How do you hold on to a protein surface made mostly of loops? This site, on a bacterial MazF family transcriptional regulator, mixes acidic side chains, an arginine, exposed backbone and small hydrophobic patches. A binder has to satisfy the polar groups it takes away from water while fitting closely against the rest.

The target sequence is: MGTPAAGSVVLVPFPFSDLSQSKRRPAVVLAEAGRGDWILCQITSKAYADSRAVLLTDDDFECGSLRIESHARPAKLFTAHEGLFISEPGVLTAASLKRIRDTVVTVIQGKP

The starting antibody Fv, with heavy and light variable domains, is: VH: QVQLQQSGPELVKPGASVKISCKASGYTFTFHFMSWVKQRPGEGPEWIGRINPSSQKTSSTGKFKDKATLTADKSSNTAYIHLSSLTSEDSAVYFCARANDNGVLAYWGQGTTLTVSS VL: DIQMTQSPASLSASVGEAVTITCRLSENFHKFLAWYQQKQGKSPQLLVYRASNLEEGVPSRFSGSGSGTQFSLKINSLQPEDFGTYYCQHNYKNKYTFGGGTKLEIK

Predicted complex (target, then binder):
Amino acid sequence: MGTPAAGSVVLVPFPFSDLSQSKRRPAVVLAEAGRGDWILCQITSKAYADSRAVLLTDDDFECGSLRIESHARPAKLFTAHEGLFISEPGVLTAASLKRIRDTVVTVIQGKP
Amino acid sequence: QVQLQQSGPELVKPGASVKISCKASGYTFTFHFMSWVKQRPGEGPEWIGRINPSSQKTSSTGKFKDKATLTADKSSNTAYIHLSSLTSEDSAVYFCARANDNGVLAYWGQGTTLTVSS
Amino acid sequence: DIQMTQSPASLSASVGEAVTITCRLSENFHKFLAWYQQKQGKSPQLLVYRASNLEEGVPSRFSGSGSGTQFSLKINSLQPEDFGTYYCQHNYKNKYTFGGGTKLEIK
């Protein structure tokens, strides 16, 4: 796997609730956090109502794709080391990354 | 063990319509796009489009917008491609295909041969 | 639209030889290119994804390389079961585009 960058969509291992296995889940790389750590935003295909979720369609990907229509979840931020990244199924456009980042900022500021 | 089982060969006359099926098993049908791919003899594969079986939303290339209609039946885990106003240019093998978690078409049906002949 | 040029269109080689197939794209795609093998009468089978990652179960004699606009598939020590047609494929704007193919024939 090459060096990640902001806008990369990566697969990150998430353990099952019983910790017996891990499942690969997509996330958007938003920013460096230093020393190989990155700030990421969860991606989900679940149909939960989340007013801050950002729909990812065909036009949001520069290259690659996901398994199904999905949403970035700006309120579901986490930090992970790049050594945990399993693969990179896609890369978002600069415009889509900006839209997700702007929504993250709104969430952090406590705005609707 | 993802499996995509397609309906059998079709021999049809010009101007007719045909519906090809793709029955999915070994995974949750509504969690993955289903793609359709056309391949004429001696040519490379050509992606037609895909359907989200949960929402029924489709996308396809402009070339196939008026030729192919994609549908999915959640209750039978079956995707369909309906081809209309058939001409000899529509004679091809049609595949259904599903991407893996890396976004690459990794699971393919066995193909359905369509022959449009007068 | 993205132009893909696959070369050579056909080639013949003997068992045990190494062969290289190339795929050239009109625009930079950051390694988002896959390789497929298709035997006559069968569906395509994924060999390589994201330029250099072997799909599970694919023999190690296959290798992919490249980035940007030029990608290669190499087969070291060609085996009888390797003849068939090989296609490159890229994902751009969530659309799948395949190359024209390289037919590999055993001498």
């Amino acid at each position: 796997m090459g060096t990640p960058a902001a806008g990369s969509v990566v697969l990150v291992p998430f353990p099952f609730s019983d910790l017996s296995q891990s499942k690969r889940r997509p996330a958007v790389v938003l920013a460096e956090a230093g020393r190989g750590d990155w700030i990421l935003c969860q991606i989900t295909s679940k149909a939960y109502a989340d007013s801050r979720a950002v729909l990812l369609t065909d036009d949001d990907f520069e290259c690659g794709s996901l398994r199904i229509e999905s949403h970035a979840r700006p309120a579901k931020l986490f930090t992970a080391h790049e050594g945990l990244f399993i693969s990179e199924p896609g890369v978002l456009t600069a415009a889509s990354l900006k839209r997700i980042r702007d929504t993250v900022v709104t969430v952090i500021q406590g705005k609707p | 063990q993802v499996q995509l089982q397609q309906s059998g060969p079709e021999l049809v006359k010009p101007g007719a319509s045909v519906k090809i099926s793709c029955k999915a098993s070994g995974y949750t049908f509504t969690f993955h796009f289903m793609s359709w791919v056309k391949q004429r003899p001696g040519e490379g594969p050509e992606w037609i489009g895909r359907i989200n079986p949960s929402s029924q939303k489709t996308s396809s290339t402009g070339k196939f917008k008026d030729k192919a209609t994609l549908t999915a039946d959640k209750s039978s885990n079956t995707a369909y491609i309906h081809l209309s106003s058939l001409t000899s240019e529509d004679s091809a093998v049609y595949f259904c295909a599903r991407a893996n978690d890396n976004g690459v078409l990794a699971y393919w049906g066995q193909g359905t041969t369509l022959t449009v002949s007068s | 639209d993205i132009q893909m040029t696959q070369s050579p269109a056909s080639l013949s080689a003997s068992v045990g030889e190494a062969v290289t197939i190339t795929c050239r794209l009109s625009e930079n795609f950051h390694k988002f290119l896959a390789w497929y093998q298709q035997k006559q009468g069968k569906s395509p089978q994924l060999l390589v994804y994201r330029a250099s990652n072997l799909e599970e179960g694919v023999p190690s004699r296959f290798s992919g390389s490249g980035s940007g606009t030029q990608f290669s598939l190499k087969i070291n020590s060609l085996q009888p079961e390797d003849f068939g047609t090989y296609y490159c494929q890229h994902n751009y704007k969530n659309k799948y585009t395949f190359g024209g193919g390289t037919k590999l024939e055993i001498k």

Residues are numbered sequentially along each chain, without an antibody numbering scheme. Every structure and change in binding here is computed, not measured. Each candidate is compared with the parent sequence, meaning the best design so far.

The first candidate combines heavy D101->N with light K93->F, and it is predicted to bind much worse. Light K93, in CDR-L3, forms a salt bridge with the target's E62. Phenylalanine keeps the backbone hydrogen bond and rests against E62, but cannot pair with its charge. Heavy position 101 only grazes the target either way, while heavy S59 loses its hydrogen bond to target D58. The missing salt bridge is a plausible cost, though the two mutations share the result.

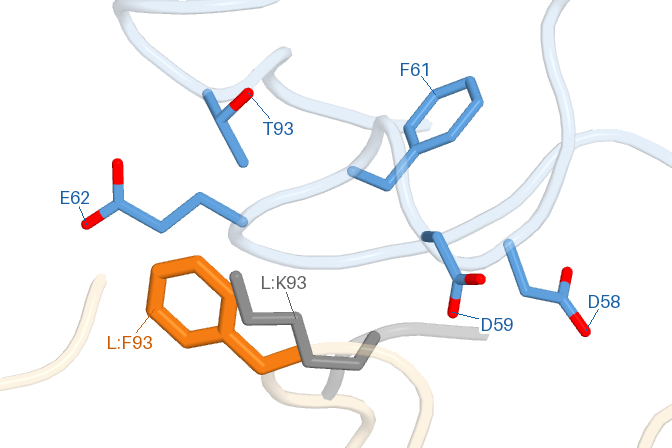
Light K93->F near target D58, F61 and E62, with the old side chain gray, the new one orange and the target blue. Throughout, dashed lines are the polar contacts of just the one model drawn; some don't hold up in repeat predictions, and the text doesn't count them.

Heavy F33->S against the parent sequence: the predicted advantage goes to the parent. This CDR-H1 phenylalanine lies across the target's R67, I68 and E69. Serine preserves the backbone hydrogen bond to R67 but gives up all that packing, and new light-chain contacts with target C63 apparently cannot compensate.

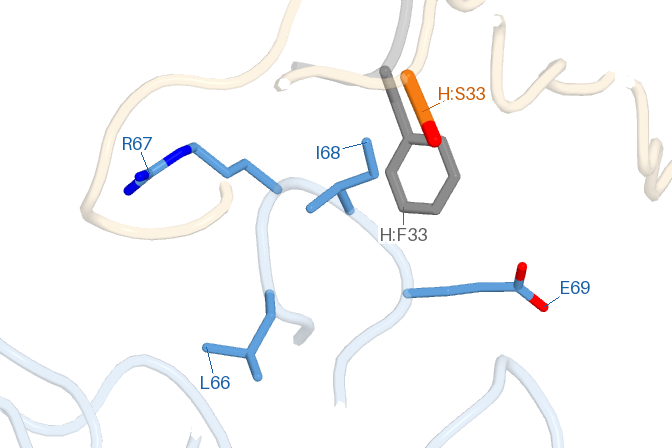
Heavy F33->S beside target R67, I68 and E69.

For heavy K57->P, predicted binding is essentially unchanged. In this parent, the CDR-H2 lysine only brushes the target's E69, as does proline, so there seems little to lose. The parent stays.

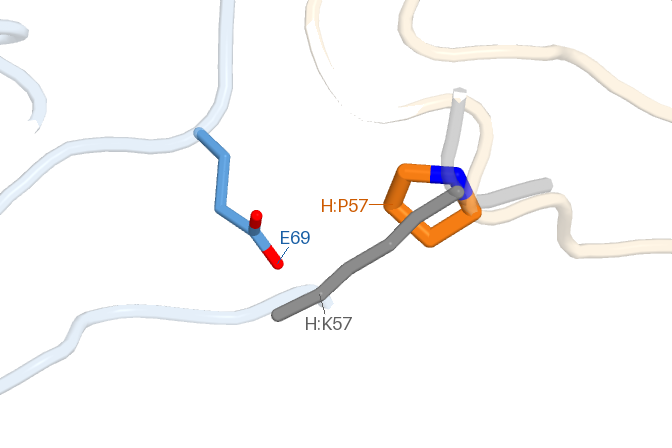
Heavy K57->P beside target E69.

Once light F32->D is made, the antibody is expected to grip far more loosely. The CDR-L1 ring bridges two stretches of the target, C63 and G64 on one side and E88 through V91 on the other. The variant has no reliable modelled pose, but a small acid is probably a poor fit for a largely nonpolar patch beside a glutamate.

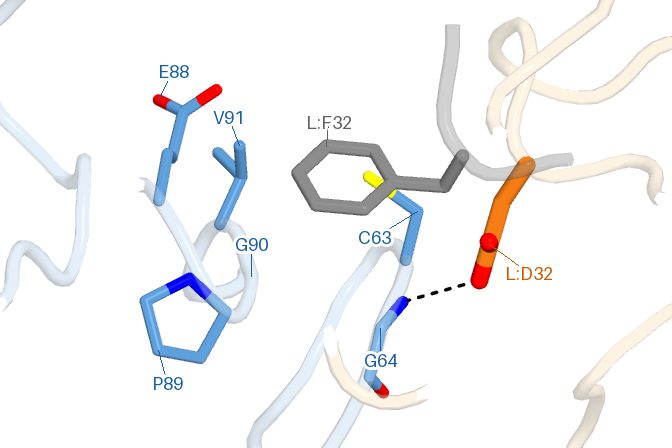
Light F32->D with target C63, G64 and E88 through V91.

With heavy H32->W and heavy N100->Q in place, predicted binding falls sharply. Heavy H32 sits against the target's R67, while heavy N100, in CDR-H3, makes no lasting target contact. Both replacements are larger and might crowd the loops, but without a trustworthy pose the cause remains open.

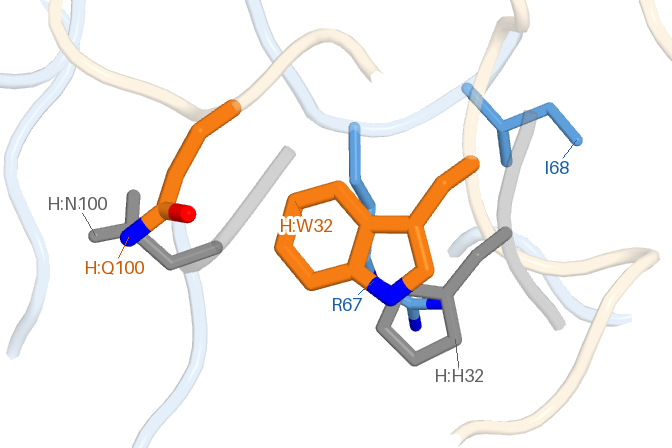
Heavy H32->W and N100->Q, with target R67 and I68.

Here's the deal with heavy F31->S plus light H30->L: the pair is predicted to bind better. Heavy position 31 stays at the fringe of target R67 and I68. In CDR-L1, histidine hardly reaches the target's C63, whereas leucine settles against both C63 and V91. That hydrophobic match could explain the gain, although neither mutation is tested alone. Both enter the parent sequence.

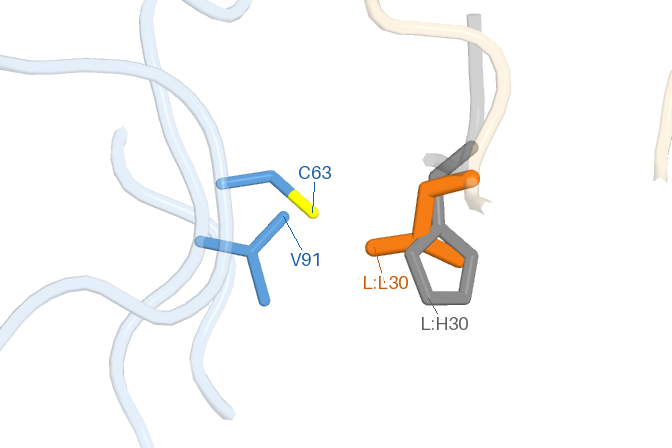
Light H30->L beside target C63 and V91.

Heavy H32->N against this new parent is a predicted tie. Asparagine trades packing against the target's R67 for a hydrogen bond to it, which looks like an even exchange. A contact between heavy D101 and target L11 also disappears. The parent keeps its histidine.

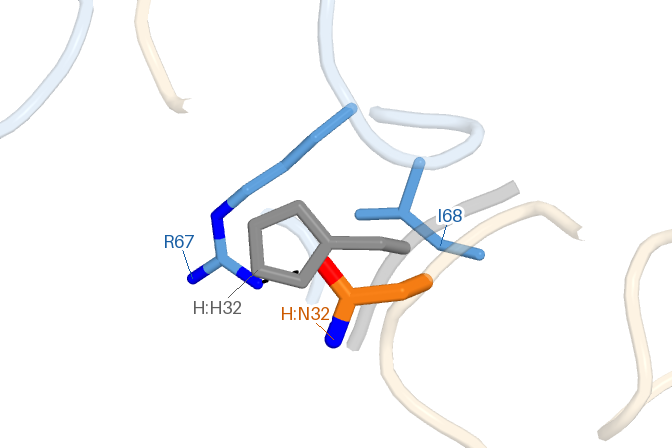
Heavy H32->N beside target R67 and I68.

For heavy F33->L, predicted binding deteriorates. Leucine retains the backbone bond to target R67 but packs only against I68, and the salt bridge that heavy K57 now makes with target E69 is lost. Together with the serine result, this suggests that the position needs the ring's breadth as well as its hydrophobicity.

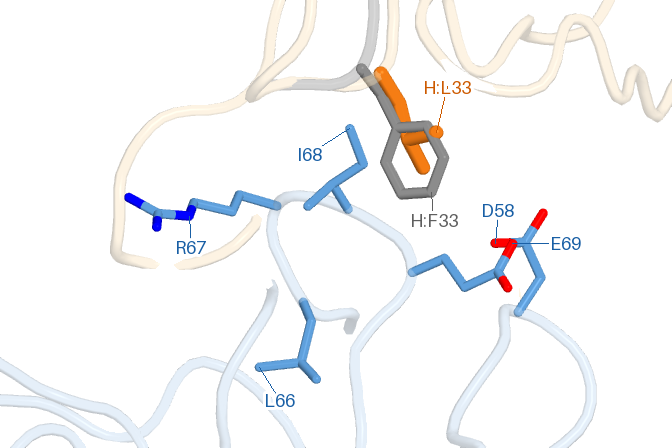
Heavy F33->L with target L66 through E69.

Once heavy D101->N is made on its own, the modelled grip loosens. The CDR-H3 aspartate rests against the target's L11, while asparagine only skims L11 and P89. That contact vanished without cost in the heavy H32->N candidate, so it is a weak explanation. Losing a negative charge near target R24 and R67 may matter more.

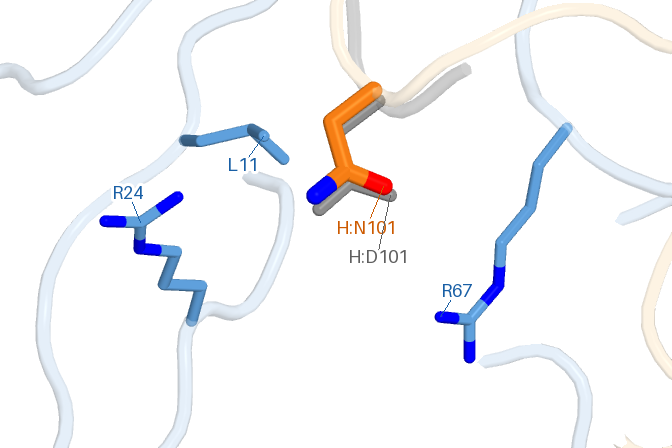
Heavy D101->N with target L11, R24 and R67.

With heavy K57->R and light F29->V in place, predicted binding rises. Arginine keeps the salt bridge to target E69, and the smaller valine draws back from target C63. Elsewhere, heavy R50 gains a hydrogen bond to target S65 and light N91 gains one to the backbone of target G64, while heavy D101 leaves target L11. The pair may help the interface settle, though neither mutation can claim the credit. Both are carried forward.

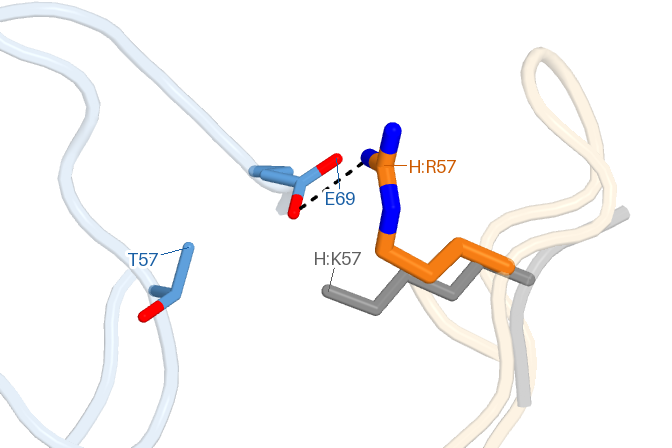
Heavy K57->R beside target T57 and E69.

The story with heavy R50->Q is weaker predicted binding. This CDR-H2 arginine does two jobs, forming a salt bridge with the target's D58 and a hydrogen bond with S65. Neutral glutamine manages only a hydrogen bond to D58. Light N91 also loses its added bond, and a new salt bridge from light K31 to target E88 does not appear to cover the losses.

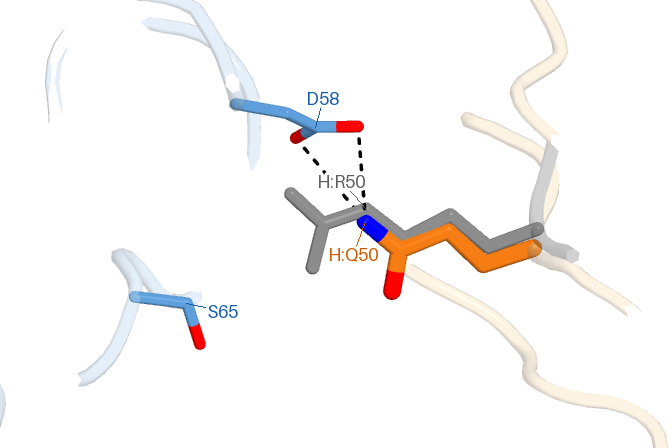
Heavy R50->Q with target D58 and S65.

Set heavy N102->Y plus light K93->G against the parent sequence, and the parent has a large predicted advantage. In CDR-H3, tyrosine replaces a hydrogen bond to target S87 with packing on L11 and S87 and a hydrogen bond to R24. Glycine keeps the backbone bond to target E62 but removes the salt bridge. Both candidates lacking that bridge fare badly, which points to the lysine without isolating it.

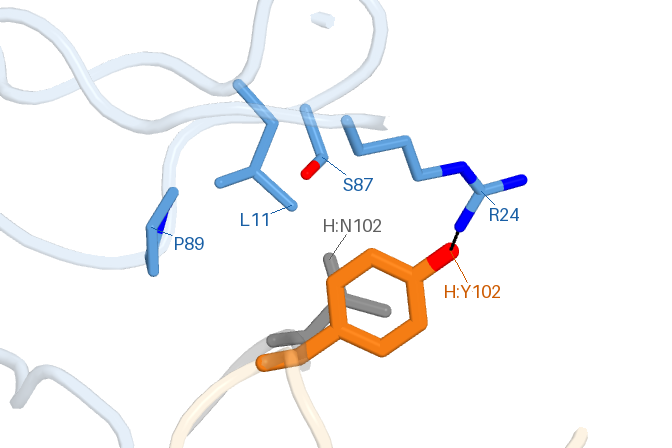
Heavy N102->Y among target L11, R24, S87 and P89.

For heavy S59->Q with light N91->S, predicted binding holds steady. Glutamine leans on the target's D58 where heavy S59 made a hydrogen bond. Light S91 packs less against target G64 but keeps both hydrogen bonds to it. Meanwhile, heavy D101 gains a salt bridge to target R67, and light N94 loses a hydrogen bond to target D58. These shifts may cancel, and the parent stays.

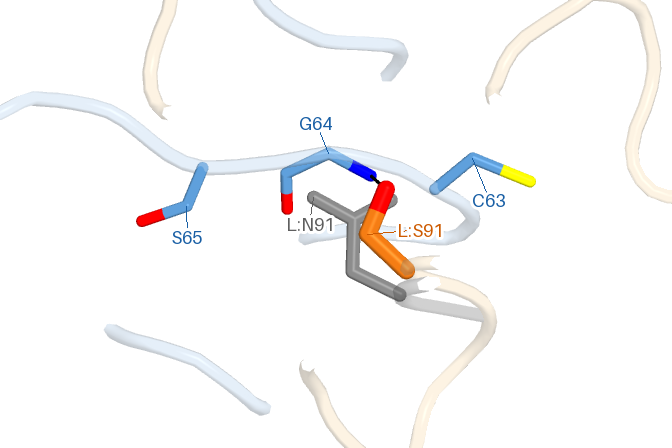
Light N91->S beside target C63, G64 and S65.

Once light N94->A is made, the antibody is expected to grip more tightly. Alanine, in CDR-L3, still packs against the target's D58 but gives up a hydrogen bond to it, and light N91 and Y92 shed contacts too. These losses do not explain the gain. Perhaps D58, already served by heavy R50 and S59, is better off with a small neighbor. The mutation joins the parent sequence.

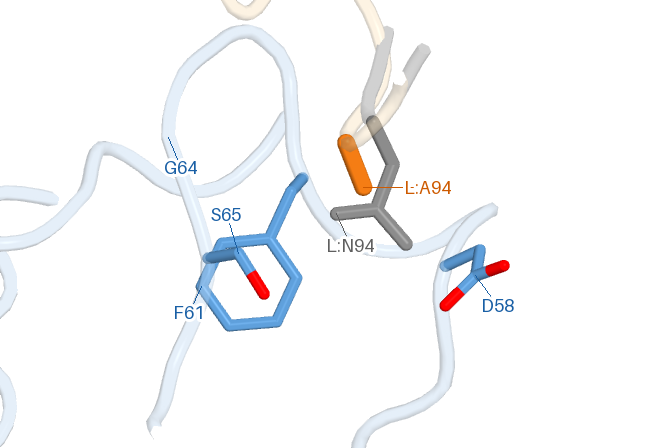
Light N94->A with target D58, F61, G64 and S65.

With heavy R50->M in place, predicted binding drops steeply, and no dependable pose emerges. Methionine is long, but it cannot supply arginine's salt bridge to target D58 or its hydrogen bond to S65. That it fares worse than glutamine did is consistent with D58 needing a polar partner here, preferably a positive one.

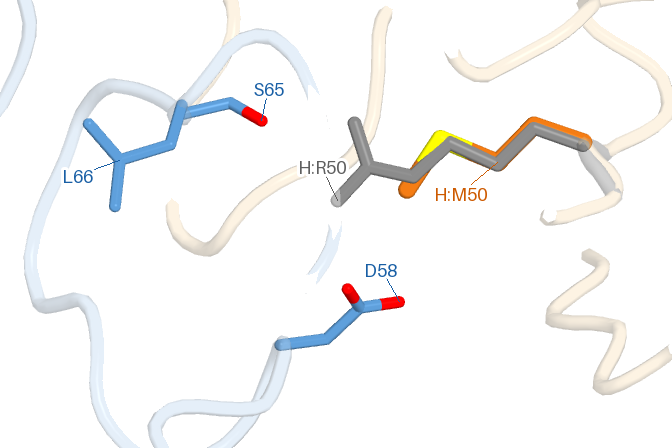
Heavy R50->M laid onto the parent's pose, with target D58, S65 and L66.

The best design carries heavy F31->S and K57->R with light F29->V, H30->L and N94->A. It is predicted to bind far better than the start, through a confidently modelled interface.

Its sequence is: VH: QVQLQQSGPELVKPGASVKISCKASGYTFTSHFMSWVKQRPGEGPEWIGRINPSSQRTSSTGKFKDKATLTADKSSNTAYIHLSSLTSEDSAVYFCARANDNGVLAYWGQGTTLTVSS VL: DIQMTQSPASLSASVGEAVTITCRLSENVLKFLAWYQQKQGKSPQLLVYRASNLEEGVPSRFSGSGSGTQFSLKINSLQPEDFGTYYCQHNYKAKYTFGGGTKLEIK

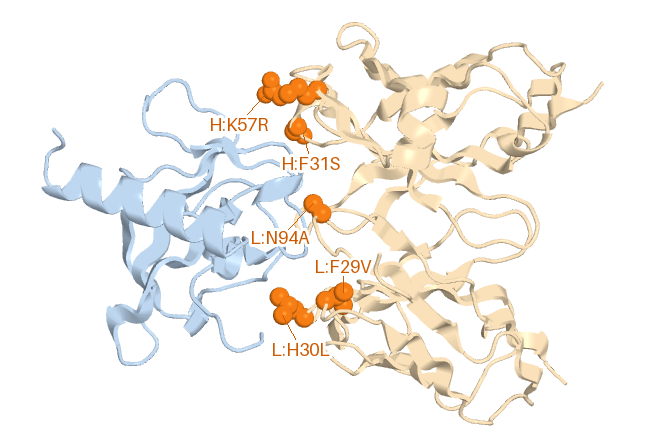
The final complex, with the target pale blue, the binder pale orange and side chains that differ from the start as orange spheres.

So what does this target want? The predictions favor two broad aromatic contacts: heavy F33 across target R67 to E69, and light F32 between target C63 and V91. They also favor positive partners for the target's acids, most clearly heavy R50 for D58. Light K93 for E62 and heavy R57 for E69 fit that pattern, though their support comes from paired mutations, as does that for the hydrophobic light L30. Backbone hydrogen bonds to target E62, G64 and R67 run through the interface.

Around that core, the predictions prefer a small alanine at light 94 and aspartate over asparagine at heavy 101, while heavy 32 accepts histidine or asparagine. They argue against shrinking heavy F33, putting an acid at light 32, neutralizing heavy R50, or enlarging heavy 32 and 100 together.